# Mutating a minibinder against an Actinomycetota peptidase

A tryptophan sits in a loop of the target, a peptidase from Actinomycetota, at a site it shares with methionines, phenylalanines and acidic side chains.

Target sequence: MLELTRDVYESMLAHALGGLPDEACGLFATDPATSRVERFFPMTNTAASSQIYRLDGREMMNVEAAADADGLLVAGVMHSHTHTTAFPSPTDVRDAEAFDPFGAWVFIIVSLKHAEPALRAYRILGDQITEEPVVVAG

Starting minibinder, 78 residues: NEDKLYTIIWLFVHYTRRIIQKARVSFQKIYDRDSDDGDDSDDGDSEEEIIQIIIKAAEDFVRLGIFMKKKIKEFLNQ

Backbone model:
């Protein structure tokens, strides 16, 4: 189970919508004691594409430093799907192998396929995809 | 190129911090529990828990080292 604050949830949806027609992306951080998602870091999609996303390495380092300064742990990535459901794509699975070889991250995906955005979360290890139930607090 | 190198650096920093933070939180929970009552009647259980935290962190660092060597090889061979 992944718990988001209301502010984080709304920020992710706003970022997804604000990125159109391109995929939006960012990192999020948890309180390491509670695992609650406390902060979302909206980031630039350097691919500038409606079908893929790419994070900038310098931005990733800046987010890591900001999370550290707040005593938070970067716990995963958020990105949007502009035309498909929230389920991870084959590209998302390959990205997980490259960035999260230990299955430690949660992948939050916001689908914009329908008028109302749909936010889901997954853990990915190899070819195993498991949905992580999401609870919004507040 | 430079962006790929920054990504490799980030992977190292990120997972290093994750391993350390997980260990620190686990140790802090033991410390808070042992200090809360002032009762320290079973030191053996706390010692074993602390040892297991260190072993877990050490195992995670070994896996990180293997992963990072692979990433560096891939970067150098492109």
């Amino acid at each position: 189970m992944l718990e988001l604050t209301r502010d984080v949830y709304e920020s992710m949806l706003a970022h997804a919508l604000g990125g159109l027609p391109d995929e939006a992306c960012g990192l999020f951080a948890t309180d390491p004691a509670t695992s609650r998602v406390e902060r979302f870091f909206p980031m630039t999609n350097t691919a500038a594409s409606s079908q893929i996303y790419r994070l900038d390495g310098r931005e990733m380092m800046n987010v890591e430093a900001a999370a550290d300064a707040d005593g938070l742990l970067v716990a995963g990535v958020m990105h949007s799907h502009t035309h498909t459901t929230a389920f991870p794509s084959p590209t998302d699975v390959r990205d997980a192998e490259a960035f999260d070889p230990f299955g430690a991250w949660v992948f939050i995906i916001v689908s914009l396929k329908h008028a109302e955005p749909a936010l889901r979360a997954y853990r990915i290890l190899g070819d195993q995809i498991t949905e992580e139930p999401v609870v919004v607090a507040g | 190129n430079e962006d790929k190198l920054y990504t490799i650096i980030w992977l190292f920093v990120h997972y290093t911090r994750r391993i350390i933070q997980k260990a620190r939180v686990s140790f802090q929970k033991i410390y808070d529990r042992d200090s809360d009552d002032g009762d320290d009647s079973d030191d053996g259980d706390s010692e074993e828990e602390i040892i297991q935290i260190i072993i877990k962190a050490a195992e995670d660092f070994v896996r990180l080292g293997i992963f990072m060597k692979k990433k560096i090889k891939e970067f150098l061979n492109q």

The binder lays helix 1 across that tryptophan, W105, while helix 2 meets the target around P101 and F102. All structures and binding changes described here are predictions, not measurements.

Each mutant is made from and compared with the reference, the best design so far. Mutations always refer to the binder.

## Mutant 1: W10F

What happens when W10 in binder helix 1 becomes phenylalanine?

Result: The mutation is predicted to boost binding. Tryptophan hydrogen-bonds to the target's E64 and M60 backbone. Phenylalanine gives up those bonds but still rests against target M60, M61 and W105, and now E64 too. The smaller, nonpolar ring may fit this largely hydrophobic patch better. W10F is carried forward in the new reference.

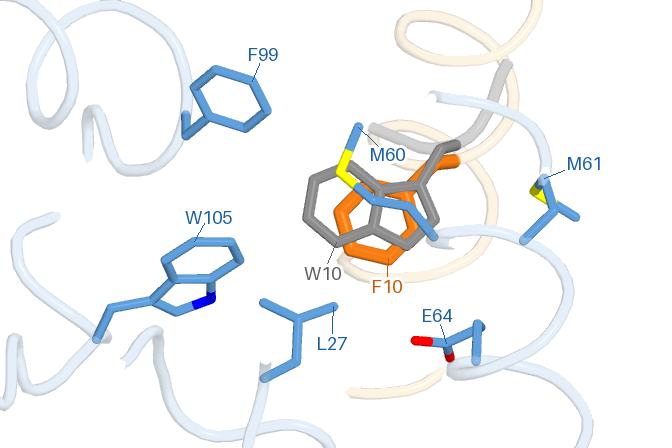
W10F, with the old side chain in gray, the new in orange, and target residues including M60, M61, E64 and W105 in blue. In every panel, a dashed line is a polar contact in that particular model; the text goes by what most predictions agree on, which may be fewer bonds.

## Mutant 2: R18D

What does reversing the charge at position 18 of helix 1 do?

Result: Predicted affinity decreases. Arginine lies against target A104, whereas aspartate touches L73, and binder H14 loses its hydrogen bond to target E64. A short acid may be ill suited to an already acidic site.

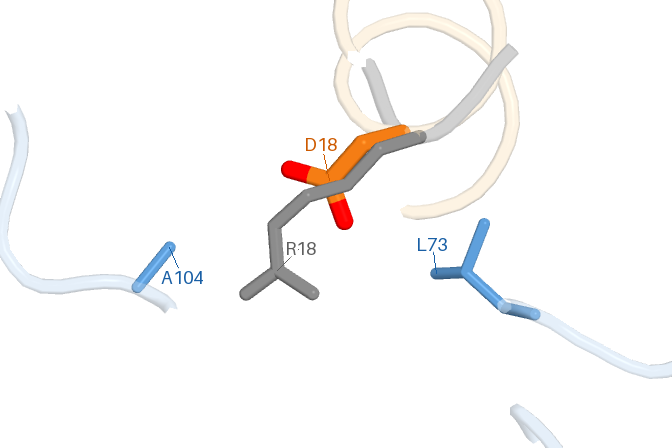
R18D beside target L73 and A104.

## Mutant 3: F10V

How does a small, branched valine fare in place of binder F10?

Result: The change is computed to be unfavorable. Valine still meets target M60 and M61 but no longer reaches E64 or W105, and binder T7 loses touch with target M60. A ring seems necessary to span this patch.

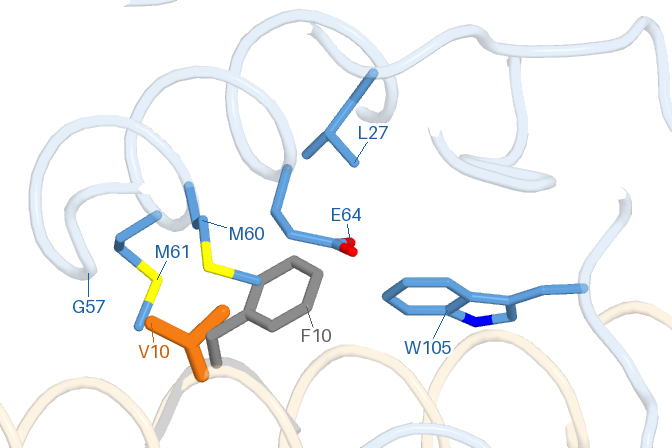
F10V among target M60, M61, E64 and W105.

## Mutant 4: F10L+R17M+R18T

What if helix 1 takes leucine at 10, methionine at 17 and threonine at 18?

Result: The combination is predicted to be severely damaging. It removes the ring at 10, the salt bridges from R17 to target E64 and D68, and the arginine touching target A104. The mutant cannot be placed reliably on the target, so its contacts are unknown and the blame cannot be divided.

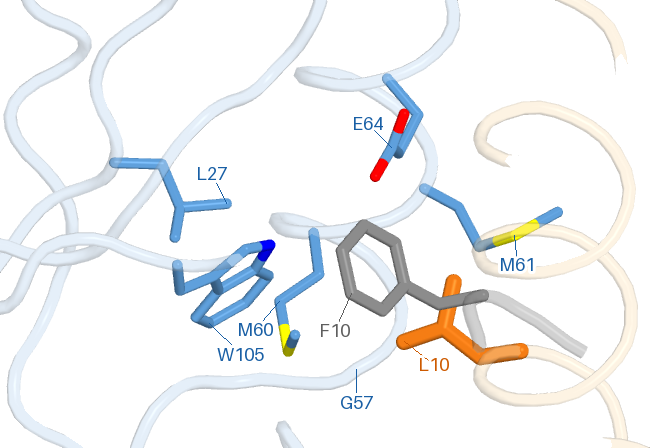
F10L with target M60, M61, E64 and W105.

## Mutant 5: H14L

What follows when leucine replaces H14 in helix 1?

Result: This is predicted to diminish binding. Leucine preserves the histidine's contact with target V74 and W105 but cannot form its hydrogen bonds to E64 and W105. Those polar links probably matter, since new contacts between binder Y15 and target W105 do not make up the loss.

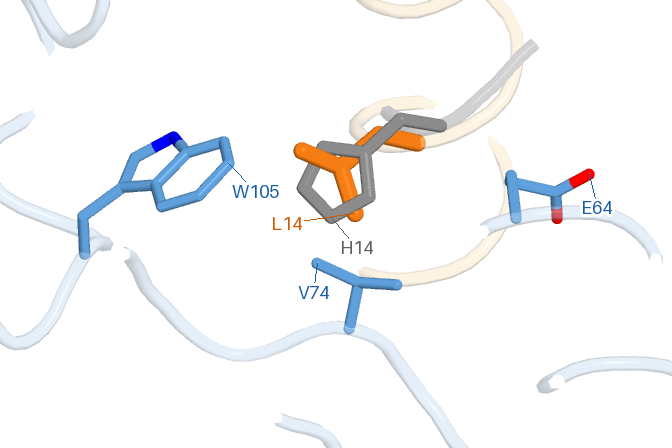
H14L near target E64, V74 and W105.

## Mutant 6: V25M+L64E+F67L

How does methionine at 25 in helix 1 combine with glutamate at 64 and leucine at 67 in helix 2?

Result: Predicted affinity decreases sharply. In the reference, V25 meets target P32 and A33, L64 grazes target F102, and F67 leans on target P101. No dependable arrangement emerges for the mutant. A new charge near target F102 could be costly, but no mutation is tested alone.

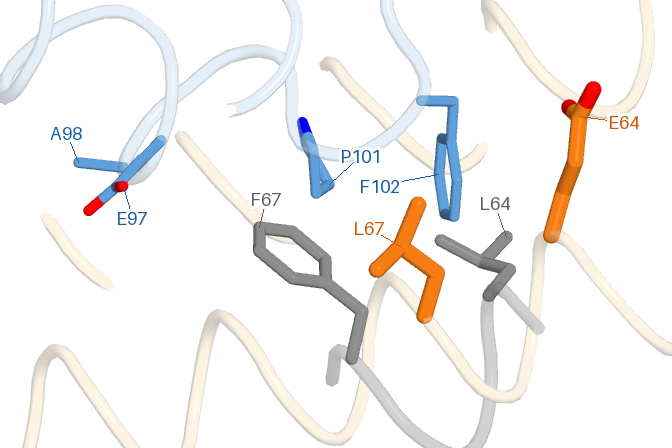
F67L and L64E, overlaid on the earlier design's pose, with target A98, P101 and F102.

## Mutant 7: Q21E

What is the effect of making Q21 in helix 1 acidic?

Result: The mutation is predicted to be tolerated, with no clear gain, and is not kept. Glutamine has no lasting partner on the target, while glutamate reaches P32. That added contact apparently counts for little.

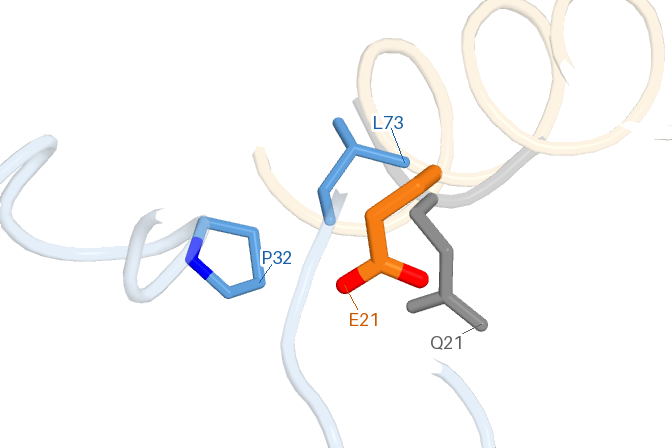
Q21E with target P32 and L73.

## Mutant 8: Q21R+K29V+F67Y

What about arginine at 21 and valine at 29 in helix 1, with tyrosine at 67 in helix 2?

Result: The set is computed to be unfavorable. R21 gains a salt bridge to target D68, and position 29 stays out of contact. Y67 retains target P101, adds F102 and hydrogen-bonds to the A98 backbone. Binder R17 loses its bond to the target's L72 backbone but gains contact with E64. These changes, mostly gains, do not explain the decline.

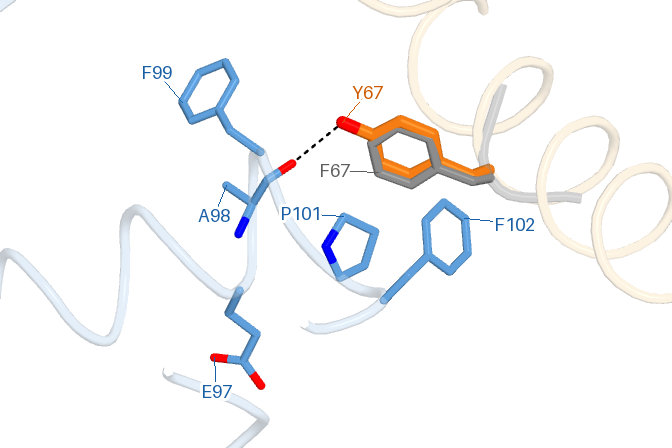
F67Y beside target A98, P101 and F102.

## Mutant 9: L11F

How does an aromatic ring compare with L11 in helix 1?

Result: It is predicted to diminish binding. Either side chain rests on target F99, but with phenylalanine present, binder T7 loses its own contact with F99. The bulkier ring may crowd its neighbor.

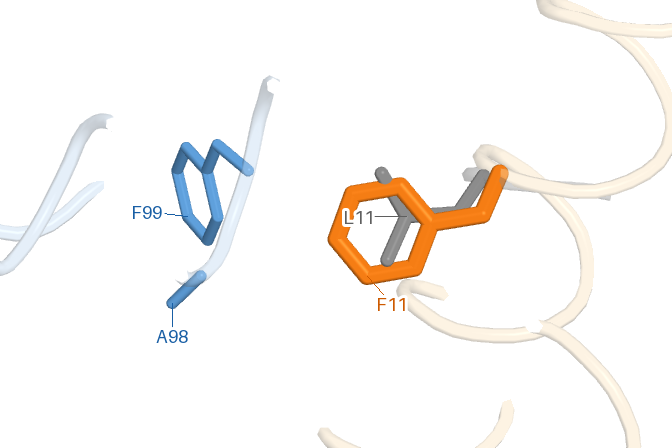
L11F next to target A98 and F99.

## Mutant 10: Y15V

What happens when Y15 in helix 1 becomes valine?

Result: Predicted affinity decreases steeply. Valine still touches target F102 but lacks tyrosine's hydrogen bonds to D100 and the F99 backbone. Binder K71 also loses its bond to the target's A98 backbone, and binder V25 leaves target P32 and A33. A large ring with a hydrogen-bond donor likely helps anchor the helix here.

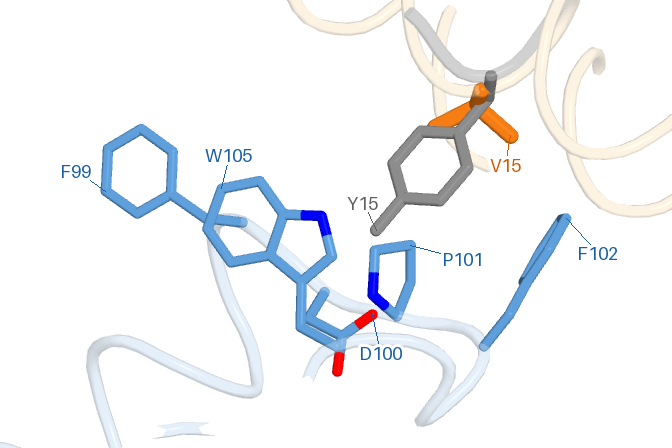
Y15V with target F99, D100 and F102.

## Mutant 11: I9V

What does removing a carbon from I9 in helix 1 do?

Result: Predicted affinity is essentially unchanged, and the reference stays. Isoleucine and valine both contact target M61, so the extra carbon appears dispensable.

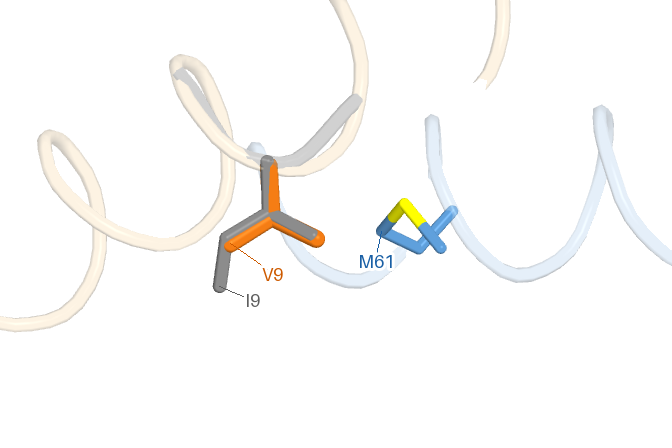
I9V beside target M61.

## Mutant 12: F10W+R17W+K71W

How do tryptophans fare at 10 and 17 in helix 1 and 71 in helix 2?

Result: Together they are predicted to be damaging. W10 regains its original hydrogen bonds, and W71 keeps the bond to the target's A98 backbone while adding contact with F99. W17 touches target D68 but forfeits the salt bridges to E64 and D68. Undoing mutant 1 probably contributes, and the lost charge pairing may too.

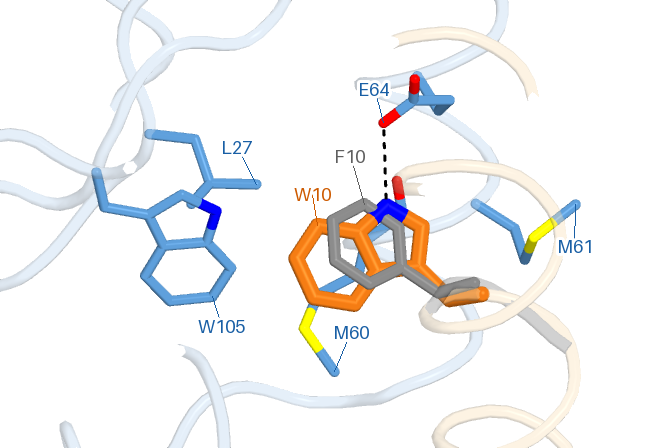
F10W among target M60, M61, E64 and W105.

## Mutant 13: F10L

What does leucine at binder position 10 do on its own?

Result: It is computed to be strongly unfavorable. Like valine, it holds target M60 and M61 but misses E64 and W105. Binder D3 also loses its bond to the target's G57 backbone, and binder T7 parts from target M60. This again suggests a need for a ring, though size alone cannot explain why leucine fares worse than valine.

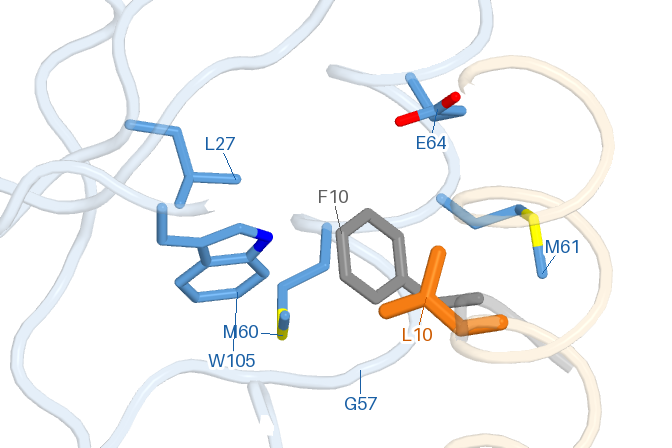
F10L near target G57, M60, M61, E64 and W105.

## Mutant 14: Y15R+R63N+F67M

What comes of arginine at 15 in helix 1, with asparagine at 63 and methionine at 67 in helix 2?

Result: These mutations are predicted to diminish binding greatly. The original residues all engage the target stretch from F99 to F102, and the mutant has no trustworthy modelled position. Losing aromatic rings along that stretch is a plausible cause, though individual effects are unresolved.

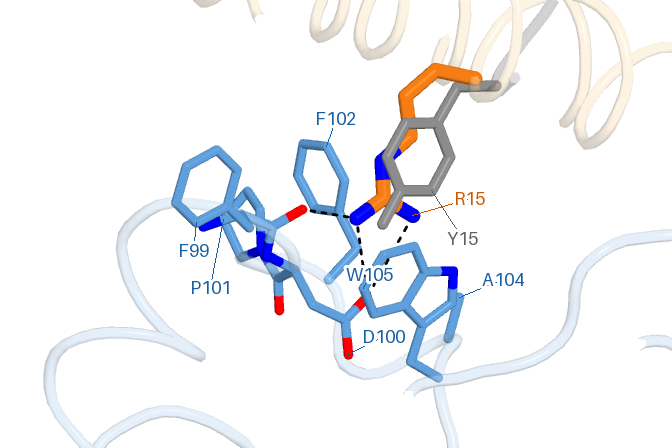
Y15R with target F99, D100, P101 and F102.

## Mutant 15: D3N+Y15W+I55K

What comes of asparagine at 3 and tryptophan at 15 in helix 1, with lysine at 55 in helix 2?

Result: The combination is predicted to be advantageous. N3 keeps the bond to the target's G57 backbone and removes a negative charge beside target D56. W15 loses tyrosine's bond to target D100 but retains the one to the F99 backbone, and spreads across D100, P101, F102, A104 and W105. Binder position 55 has no lasting target contact before or after.

Reduced repulsion and broader ring contact may both help, but neither is isolated. All three mutations enter the new reference.

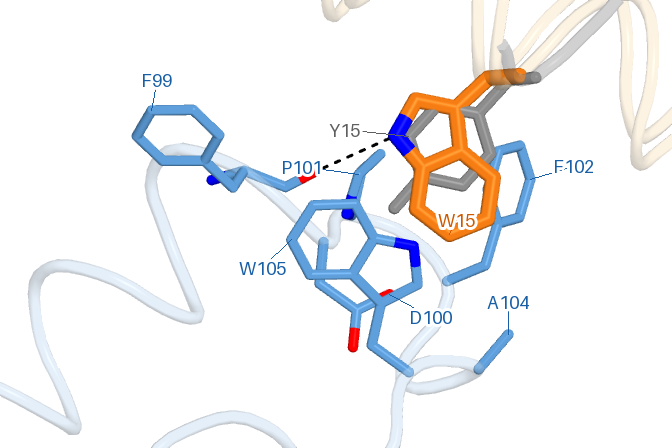
Y15W among target F99, D100, P101, F102, A104 and W105.

## Mutant 16: T7I

What if polar T7 in helix 1 becomes isoleucine?

Result: The change is computed to be neutral and is not kept. Threonine contacts target M60 and F99, isoleucine only F99, and binder N3 no longer rests on target D56. Extra hydrophobicity brings no evident benefit.

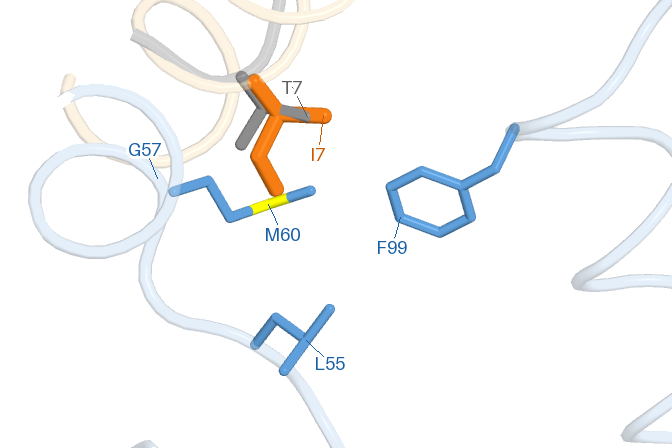
T7I near target M60 and F99.

## Mutant 17: T7I+I50A+R63Q

How does T7I behave alongside alanine at 50 and glutamine at 63 in helix 2?

Result: Predicted affinity stays about level, so the reference remains. I7 again loses target M60, and position 50 stays clear of the target. Like arginine, Q63 hydrogen-bonds to the target's P101 backbone and lies against F102, which may explain why little changes.

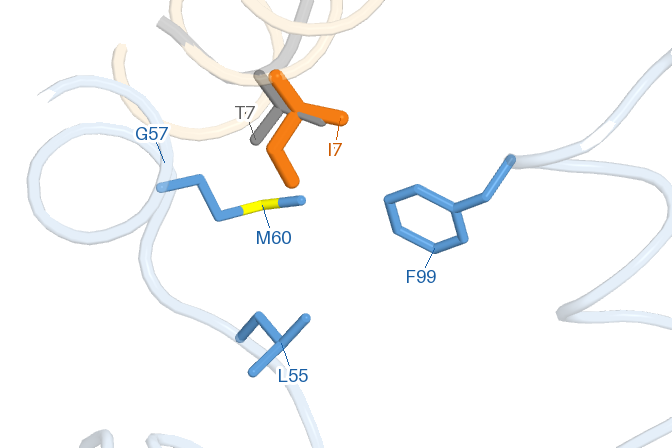
T7I with target L55, G57, M60 and F99.

## Mutant 18: R63Q

What does glutamine at binder position 63 do alone?

Result: It is predicted to be tolerated, without an advantage, and is not adopted. The contacts with target P101 and F102 persist, although binder Y6 loses its hydrogen bond to target R58. The positive charge at 63 seems unnecessary.

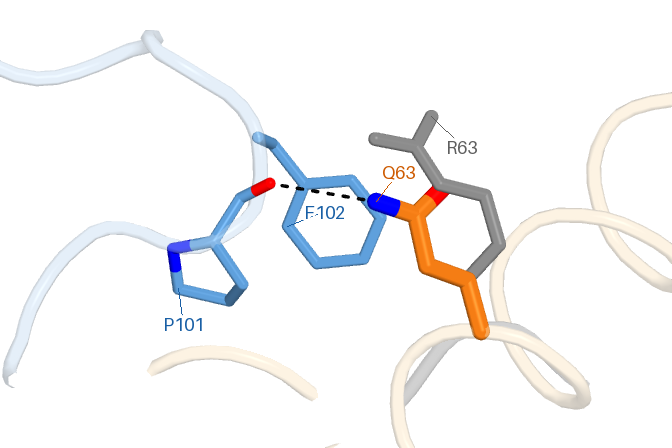
R63Q beside target P101 and F102.

## The final design: D3N+W10F+Y15W+I55K

Mutant 15 is the best design overall. It is predicted to bind far better than the start, and its interface is modelled with confidence.

Final sequence: NENKLYTIIFLFVHWTRRIIQKARVSFQKIYDRDSDDGDDSDDGDSEEEIIQIIKKAAEDFVRLGIFMKKKIKEFLNQ

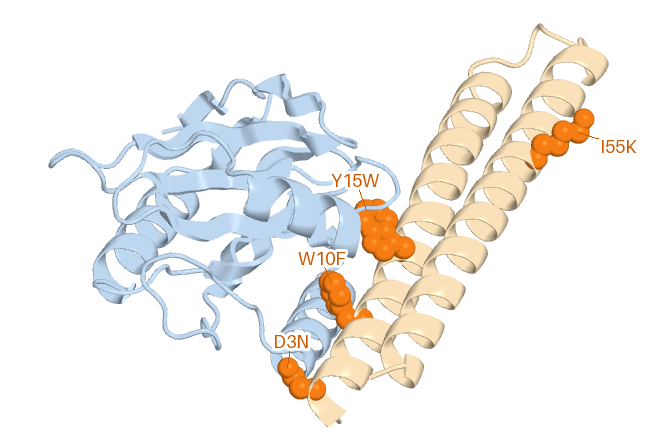
The final complex, with the target pale blue, the binder pale orange and side chains that differ from the start as orange spheres.

## What this target wants from a binder

The predictions favor an interface carried by helix 1, with aromatic anchors at 10 and 15. At 10, phenylalanine is the best residue tried, spanning target M60, M61 and W105. At 15, they favor a large ring that can hydrogen-bond to the target's F99 backbone: tyrosine, or tryptophan as tested alongside neutral N3 and K55.

Around these anchors, they favor hydrogen-bonding histidine at 14, leucine at 11 and arginine over aspartate at 18. Arginine at 17 complements target E64 and D68, though it is never changed alone. Positions 7, 9, 21 and 63 tolerate the modest single swaps tried.

The changes to avoid, by these predictions, are aliphatic residues at 10, 14 or 15, a bulky ring at 11 and an acid at 18.